The target is a HEPN domain-containing protein from Bacillota.

Target sequence: MPEQMDPIKAARLLERWISFYGMDDKDAWPREDYPFVKQSCEAMRLAIELLRGNKASADVDVKRAAAQLGKWPKVHSMDDPEYWESEDFPFVQNTLEAIRFAASFLREMQASRSS

Starting minibinder sequence: MRLDFNLDREEAKALLRILDDAQPEQTRIAKEAEARGDGEGAEAAARKRRRLFQIFRSAHFYIKENLQ

Modelled complex:
Amino acid sequence: MPEQMDPIKAARLLERWISFYGMDDKDAWPREDYPFVKQSCEAMRLAIELLRGNKASADVDVKRAAAQLGKWPKVHSMDDPEYWESEDFPFVQNTLEAIRFAASFLREMQASRSS
Amino acid sequence: MRLDFNLDREEAKALLRILDDAQPEQTRIAKEAEARGDGEGAEAAARKRRRLFQIFRSAHFYIKENLQ
């Protein structure tokens, strides 16, 4: 039974993802890949703050963060079970849902700020 | 797939360096093939680059979980 995503669960999954995969540790990733990982980590951290109800200042680039989150699942094949350890894939699937939820949440926030 | 490397910490770190050094060559091959319209060649290089990435990540997890 799929669990329903909500802002708190999404924030928790994103935090666990950053920690588990070392997204803020440049030595955990090949040099060629780390610039994208670092940018995605920053987008995830912004999303975590906003999902938890903290306010964004007017100059925070929510649109760029949403776009960055939208790129991550394809770049890392999060919906392809052959590219992930079978033991990890339930976590990968849950986090894919969290990333998509967070990107949608940020896009809705940006649209509200633009109207 | 989670690999058992049977390496000590310094050997595993050397493997990470070797894998990290090998990725740019596949990236170059893929970009050059794409530029000349060789879609099959671009995909083959991209798959090799992705495999090197996966092995790097697996080796990093091995170090993190077993050699810290």

All structures and outcomes described here are computed predictions, not measurements, and real binding may differ.

## Round 1: Arg57 to Ile

Binder Arg57, on helix 2, hydrogen bonds to the backbone of target Tyr21 and Ala28 and rests against Trp29. With Ile in its place, predicted binding is greatly reduced. The complex is no longer reliably modelled, probably because a short, branched hydrocarbon has neither arginine's reach nor its hydrogen bond donors.

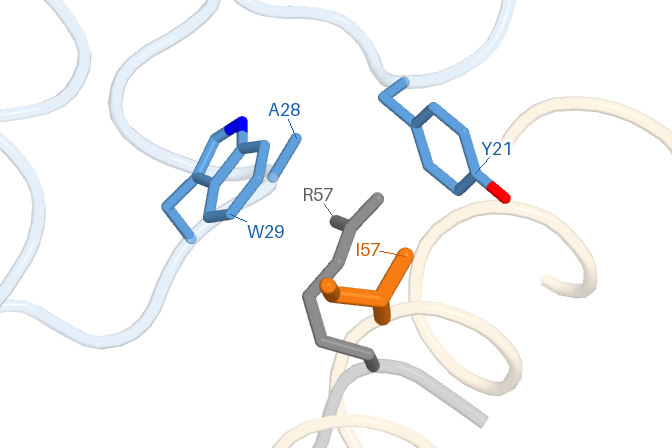
Arg57 to Ile, with the old side chain gray, the new one orange, and target Tyr21, Ala28 and Trp29 blue. The close-ups each come from a single predicted structure, whose polar contacts are dashed; the discussion ignores those that don't recur across predictions.

## Round 2: Arg57 to Tyr

The same arginine, lying against target Trp29, now becomes Tyr. This design ranks far lower than the baseline and has no dependable placement. A large ring with a hydroxyl is apparently a poor substitute for a flexible, positively charged side chain.

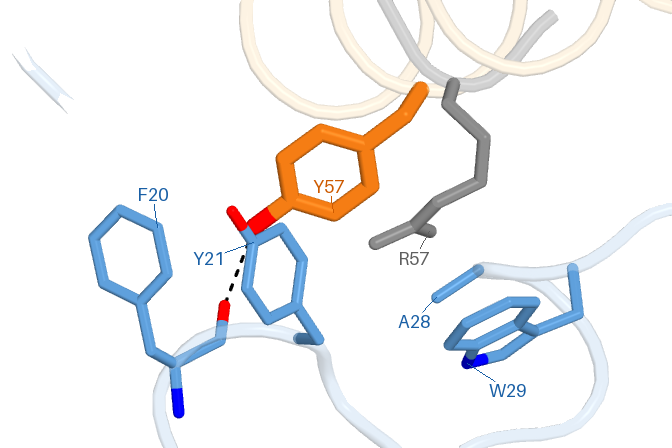
Arg57 to Tyr, beside target Phe20, Tyr21, Ala28 and Trp29.

## Round 3: Arg49 to Lys, Phe56 to Ala

Binder Arg49 forms salt bridges with target Glu32 and Asp33, while Phe56 covers target Trp29 and Pro30. With Lys and Ala respectively, predicted affinity is much lower, and the binding mode becomes uncertain. Lysine keeps the charge with less reach, and alanine removes the ring; either could be responsible.

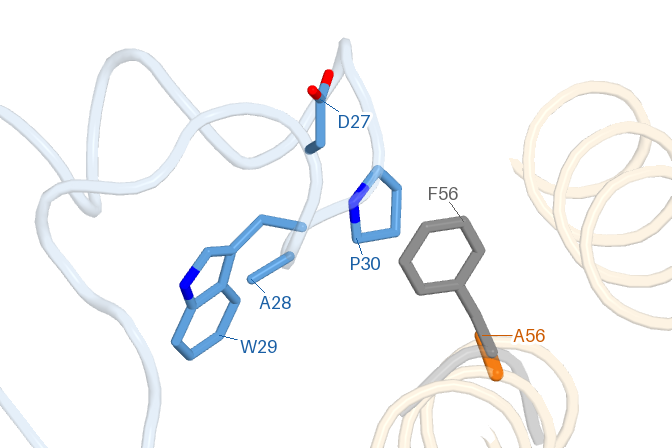
Phe56 to Ala, overlaid on the earlier pose, near target Ala28, Trp29 and Pro30.

## Round 4: Gln23 to Trp, Phe53 to Gln

Gln23, on binder helix 1, touches target Pro30, and binder Phe53 sits against target Trp29, Pro30, Asp33 and His76. The variant with Trp23 and Gln53 is expected to be a much weaker binder. No trustworthy complex emerges. Tryptophan may crowd the proline, or glutamine may be too polar for this patch.

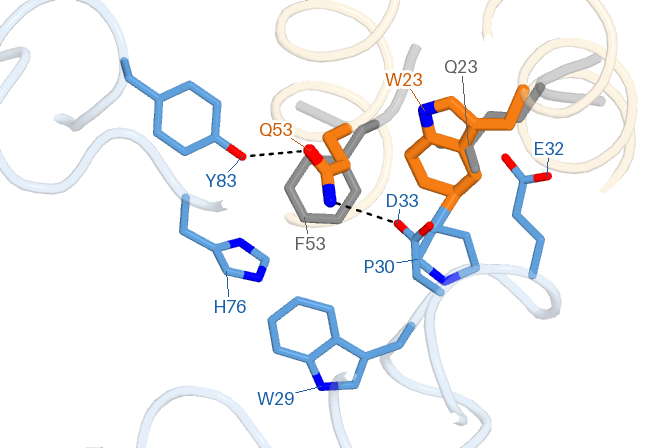
Phe53 to Gln and Gln23 to Trp, with target Trp29, Pro30, Asp33 and His76.

## Round 5: Asp20 to Gln

Binder Asp20 lies against target Pro30 and Arg31, pairing with the arginine's charge and hydrogen bonding to its backbone. Replacement with Gln is predicted to impair binding severely, leaving the interface unresolved. A short carboxylate seems suited to engaging backbone and side chain together, which a longer, neutral amide would struggle to match.

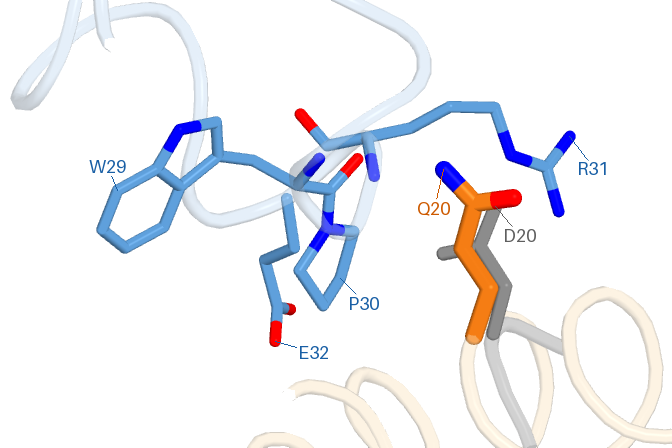
Asp20 to Gln, superposed on the earlier pose, with target Pro30, Arg31 and Glu32.

## Round 6: Arg50 to Phe, Gln54 to Asp

Binder Arg50 hydrogen bonds to target Ser77 and leans on Tyr83, which binder Gln54 only grazes. With Phe50 and Asp54, predicted binding is essentially unchanged. The phenyl ring keeps the Tyr83 contact, and the aspartate stays marginal. The bond to Ser77 thus looks dispensable, at least in this pairing. Neither replacement is kept.

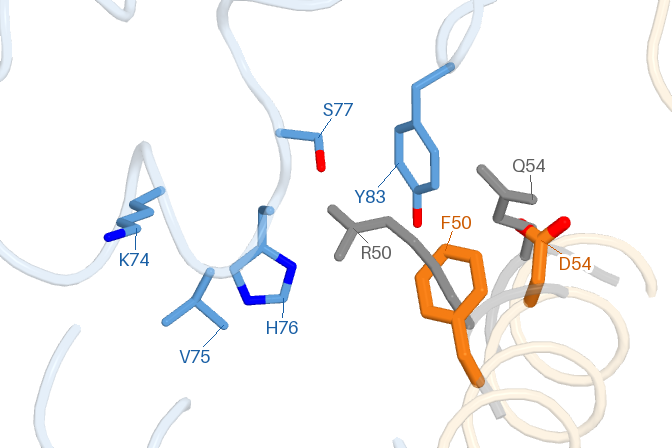
Arg50 to Phe and Gln54 to Asp, near target His76, Ser77 and Tyr83.

## Round 7: Gln23 to Phe, Arg49 to Phe

Phenylalanine replaces both binder Gln23, which touches target Pro30, and Arg49, the partner of target Glu32 and Asp33. The design ranks lower. Phe23 still meets the proline, but Phe49 hardly reaches the acids, making the lost salt bridges the likeliest cause. Other binder contacts shift too: Asp20 leaves target Pro30, Phe53 leaves target Asp33, and Arg57 loses its bond to target Ala28 while settling against Tyr21.

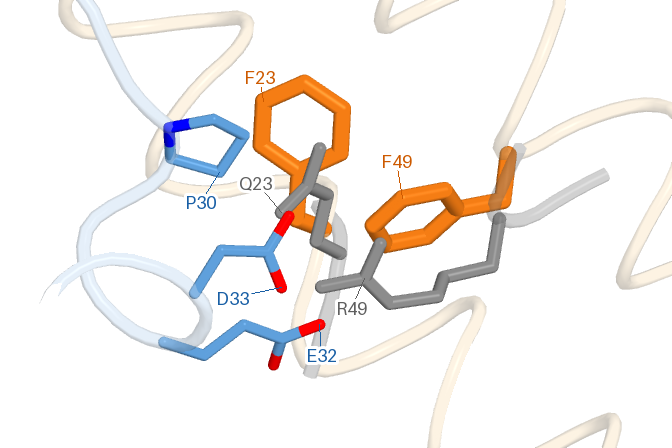
Gln23 to Phe and Arg49 to Phe, with target Pro30, Glu32 and Asp33.

## Round 8: Phe61 to Leu

Binder Phe61 contacts the aromatic pair Phe20 and Tyr21 on the target. Predicted affinity is lower with Leu, which reaches only Phe20. Reduced coverage of this patch probably outweighs the contacts gained elsewhere, between the binder's first two residues and target Glu87, and between binder Lys64 and the backbone of target Ser19.

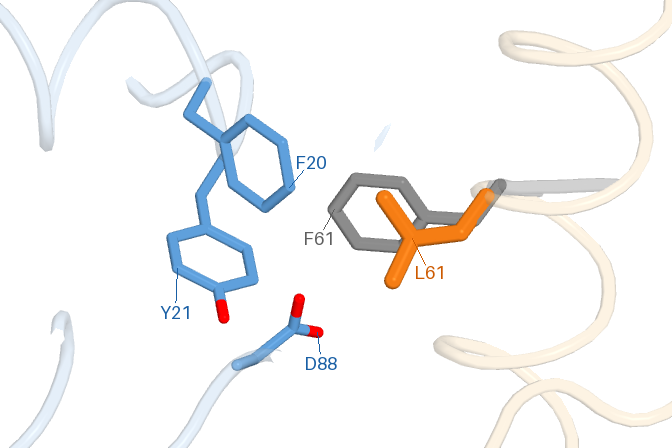
Phe61 to Leu, beside target Phe20, Tyr21 and Asp88.

## Round 9: Asp21 to Glu, Arg49 to Val

Binder Asp21 pairs with target Arg31, and binder Arg49 with target Glu32 and Asp33. When they become Glu and Val, predicted binding is sharply reduced, with no reliable docking. Glutamate preserves its position's charge whereas valine does not, so suspicion falls on valine, although the effects cannot be separated.

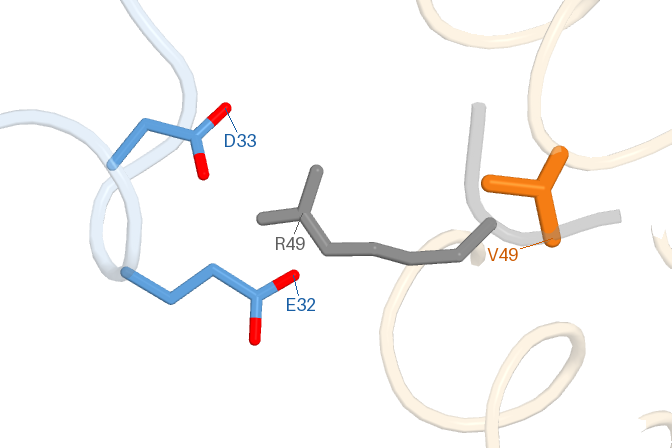
Arg49 to Val, with target Glu32 and Asp33.

## Round 10: Met1 to Arg

Met1, in the binder's N-terminal loop, makes a backbone hydrogen bond to target Glu85. Arg here is predicted to improve binding, and this design becomes the baseline. The same bond persists, so the contacts do not explain the gain. Extra positive charge near target Glu85 and Glu87 may help.

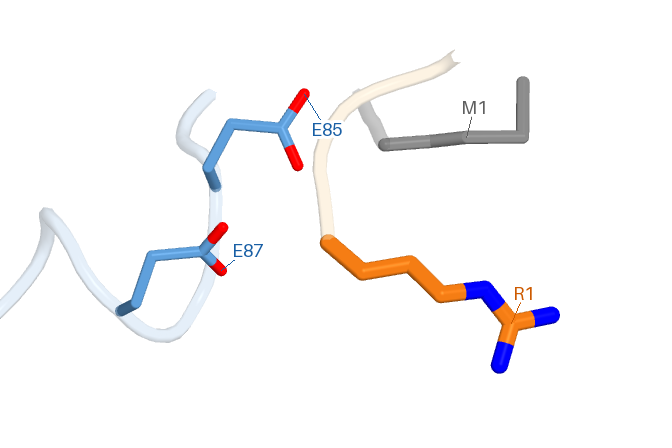
Met1 to Arg, with the old binder laid onto the new pose, near target Glu85 and Glu87.

## Round 11: Arg50 to His, Phe53 to Glu

In this baseline, binder Arg50 contacts target Ser77 and Tyr83 and forms a salt bridge with Asp80. Binder Phe53 still meets target Trp29, Pro30, Asp33 and His76. With His50 and Glu53, the design ranks far lower and cannot be placed with confidence. Glutamate would bring negative charge against nonpolar rings and Asp33, while histidine would probably give up the salt bridge.

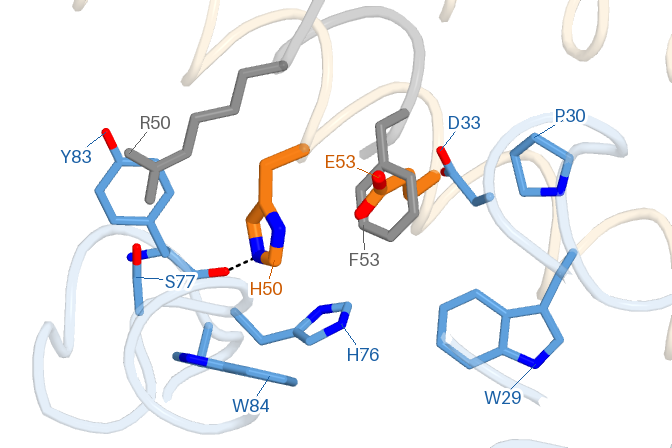
Phe53 to Glu and Arg50 to His, among target Trp29, Pro30, Asp33, Ser77 and Tyr83.

## Round 12: Phe53 to Met

Binder Phe53 alone now changes to Met, at its site against target Trp29, Pro30, Asp33 and His76. Predicted affinity is higher, and Met53 joins Arg1 in the baseline.

Methionine touches only Trp29 and Pro30, but its neighbors rearrange. Binder Gln54 gains hydrogen bonds to the backbone of target Glu82 and Tyr83. Binder Arg57 releases target Trp29 and the backbone of Tyr21 and Ala28, and now lies against Tyr21. A flexible, nonpolar side chain may preserve the central packing while letting helix 2 settle more favorably.

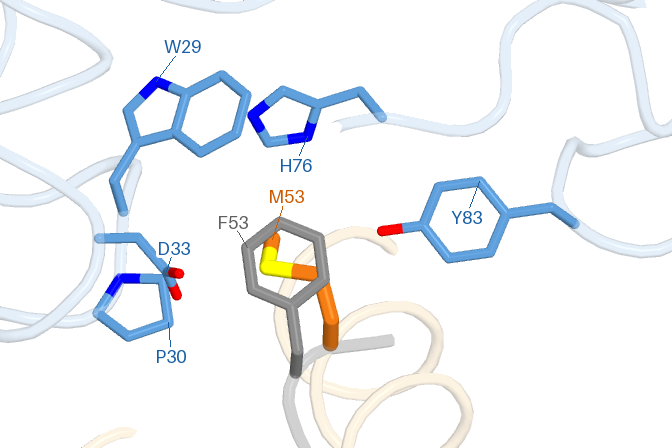
Phe53 to Met, with target Trp29, Pro30, Asp33, His76 and Tyr83.

## Round 13: Arg49 to Gln

Binder Arg49, still paired with target Glu32 and Asp33, becomes Gln. The result is expected to be a far weaker binder. Glutamine finds no lasting partner, binder Arg50 loses its salt bridge to target Asp80, and binder Arg57 stops packing against target Tyr83. New contacts from binder Arg2 to target Glu87 and binder Met53 to target Asp33 do not compensate. Polarity without charge appears insufficient at position 49.

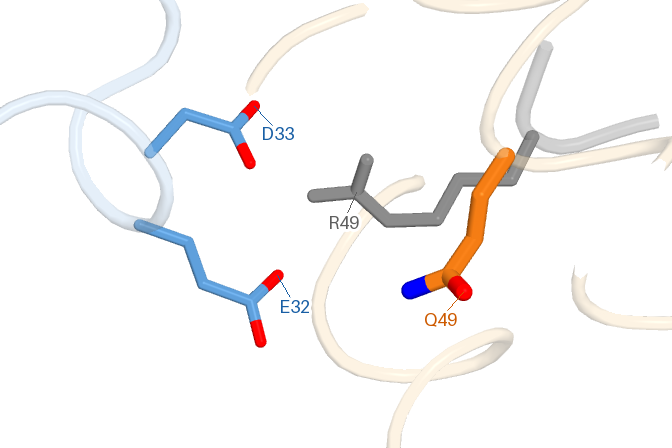
Arg49 to Gln, beside target Glu32 and Asp33.

## Round 14: Arg1 to Tyr, Phe56 to Ile

Binder Arg1 now makes its backbone hydrogen bond to target Glu87, and Phe56 spans target Ala28, Trp29 and Pro30. Introducing Tyr1 and Ile56 is predicted to impair binding greatly, and the arrangement of the chains becomes uncertain. Either the lost positive charge or the loss of a broad, flat ring could account for it.

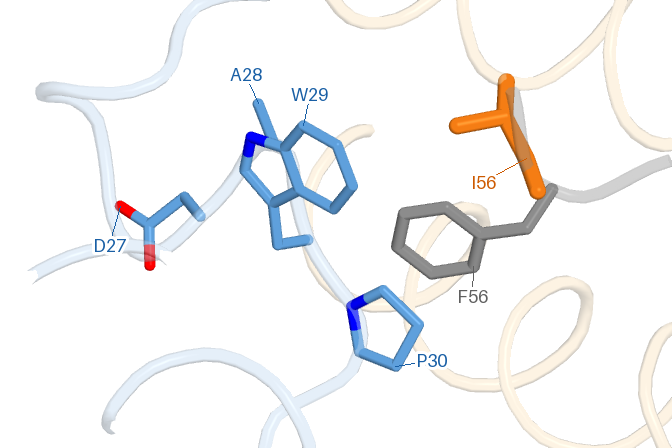
Phe56 to Ile, near target Asp27, Ala28, Trp29 and Pro30.

## Round 15: Asp20 to Gly

Gly replaces binder Asp20, which touches target Pro30 and holds Arg31 by both side chain and backbone. Predicted affinity is far lower, with no well-defined complex. Glycine may loosen helix 1, but the similar result with glutamine suggests that the missing carboxylate is the common problem.

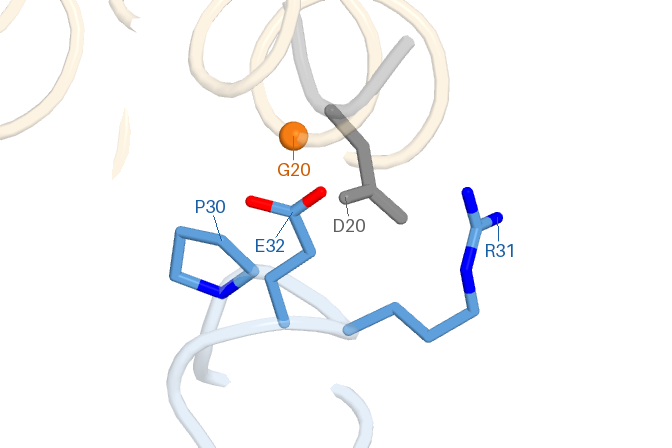
Asp20 to Gly, with target Pro30, Arg31 and Glu32.

## Round 16: Asp21 to Tyr, Arg57 to Val

Binder Asp21 forms a salt bridge with target Arg31. Binder Arg57 now lies among target Tyr21, Tyr83 and Trp84, hydrogen bonding to the side chain and backbone of Tyr83. With Tyr and Val at these binder positions, the design ranks much lower and lacks a reliable orientation. Valine probably shares isoleucine's shortcomings, though the lost salt bridge may contribute.

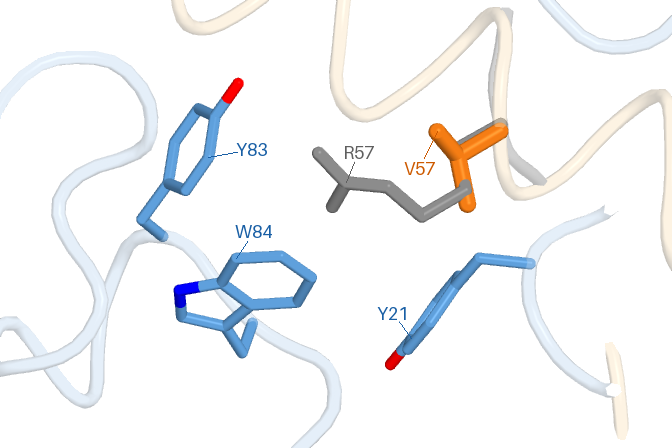
Arg57 to Val, overlaid on the earlier pose, with target Tyr21, Tyr83 and Trp84.

## Round 17: Arg49 to Tyr

Tyr takes the place of binder Arg49 opposite target Glu32 and Asp33. Predicted binding is greatly reduced, and no convincing interface forms. A hydroxyl presumably cannot replace charge pairing. Why the similar Phe49 cost less in round 7 is unclear, since that design also differed elsewhere.

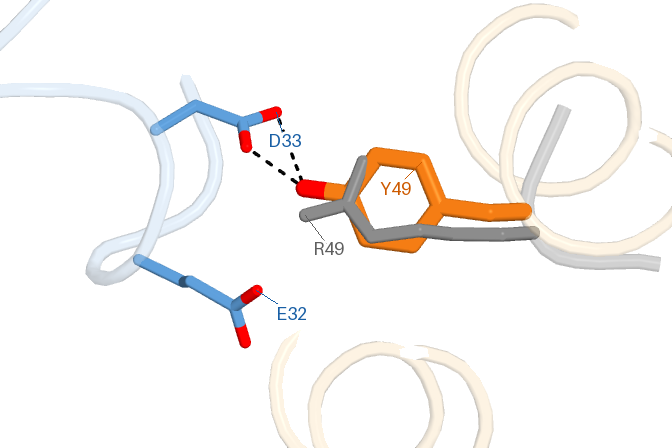
Arg49 to Tyr, near target Glu32 and Asp33.

## Round 18: Arg1 to Met

Binder Arg1, with its backbone bond to target Glu87, reverts to Met while Met53 stays. Predicted affinity is much lower, and the binder's placement is uncertain. Methionine could make the same backbone bond, so that contact offers no explanation. The benefit of Met53 seems to depend on Arg1, perhaps through long-range attraction to the target's acids.

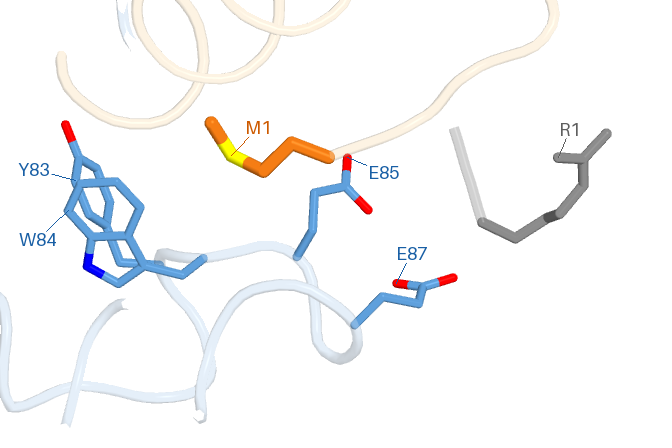
Arg1 to Met, superposed on the earlier pose, near target Trp84, Glu85 and Glu87.

## Round 19: Gln23 to Met, Pro24 to Val

On binder helix 1, Gln23 rests on target Pro30 and Pro24 only brushes target Glu32. With Met23 and Val24, predicted binding is improved, and both are kept. Methionine maintains the Pro30 contact, while valine now sits against Glu32. Better nonpolar packing may help, as may removing a proline from a helix, but neither replacement can be credited alone.

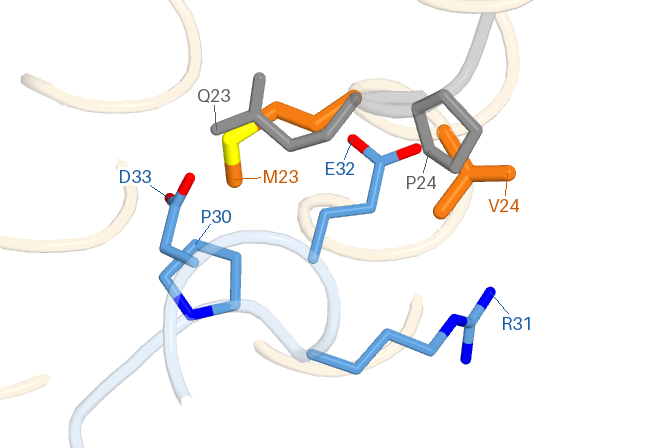
Gln23 to Met and Pro24 to Val, with target Pro30, Arg31, Glu32 and Asp33.

## What the predictions favor

The best design combines Met1 to Arg, Gln23 to Met, Pro24 to Val and Phe53 to Met. It ranks far higher than the starting design, and its interface is modelled with confidence.

Final sequence: RRLDFNLDREEAKALLRILDDAMVEQTRIAKEAEARGDGEGAEAAARKRRRLMQIFRSAHFYIKENLQ

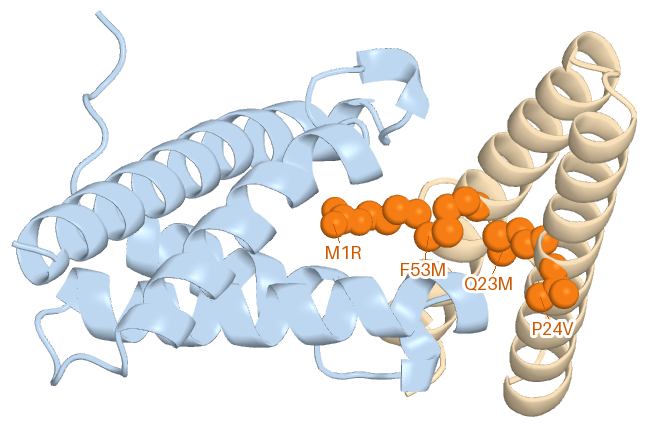
The final complex, with the target pale blue, the binder pale orange, and side chains that differ from the start as orange spheres.

The predictions favor a binder that matches the charges along target Arg31, Glu32 and Asp33. Binder position 20 wants aspartate and position 49 arginine, both supported by single replacements. Binder Asp21 also pairs with target Arg31, though it is never changed alone.

Next to these charges, target Trp29 and Pro30 call for nonpolar cover, supplied by binder Met23, Met53 and Phe56. Methionine is preferred to phenylalanine at 53 when Arg1 is present. Further along helix 2, the predictions favor Arg57, which ends up against target Tyr83 and Trp84, and Phe61, which spans target Phe20 and Tyr21. Arginine is also favored at binder position 1, while positions 50 and 54 show some tolerance.

The changes to avoid are neutral residues at binder positions 20 and 49, branched or aromatic substitutes for Arg57, and trimming Phe61 to leucine. Polar residues at 53 and smaller ones at 56 also look unfavorable, although that evidence comes only from paired replacements.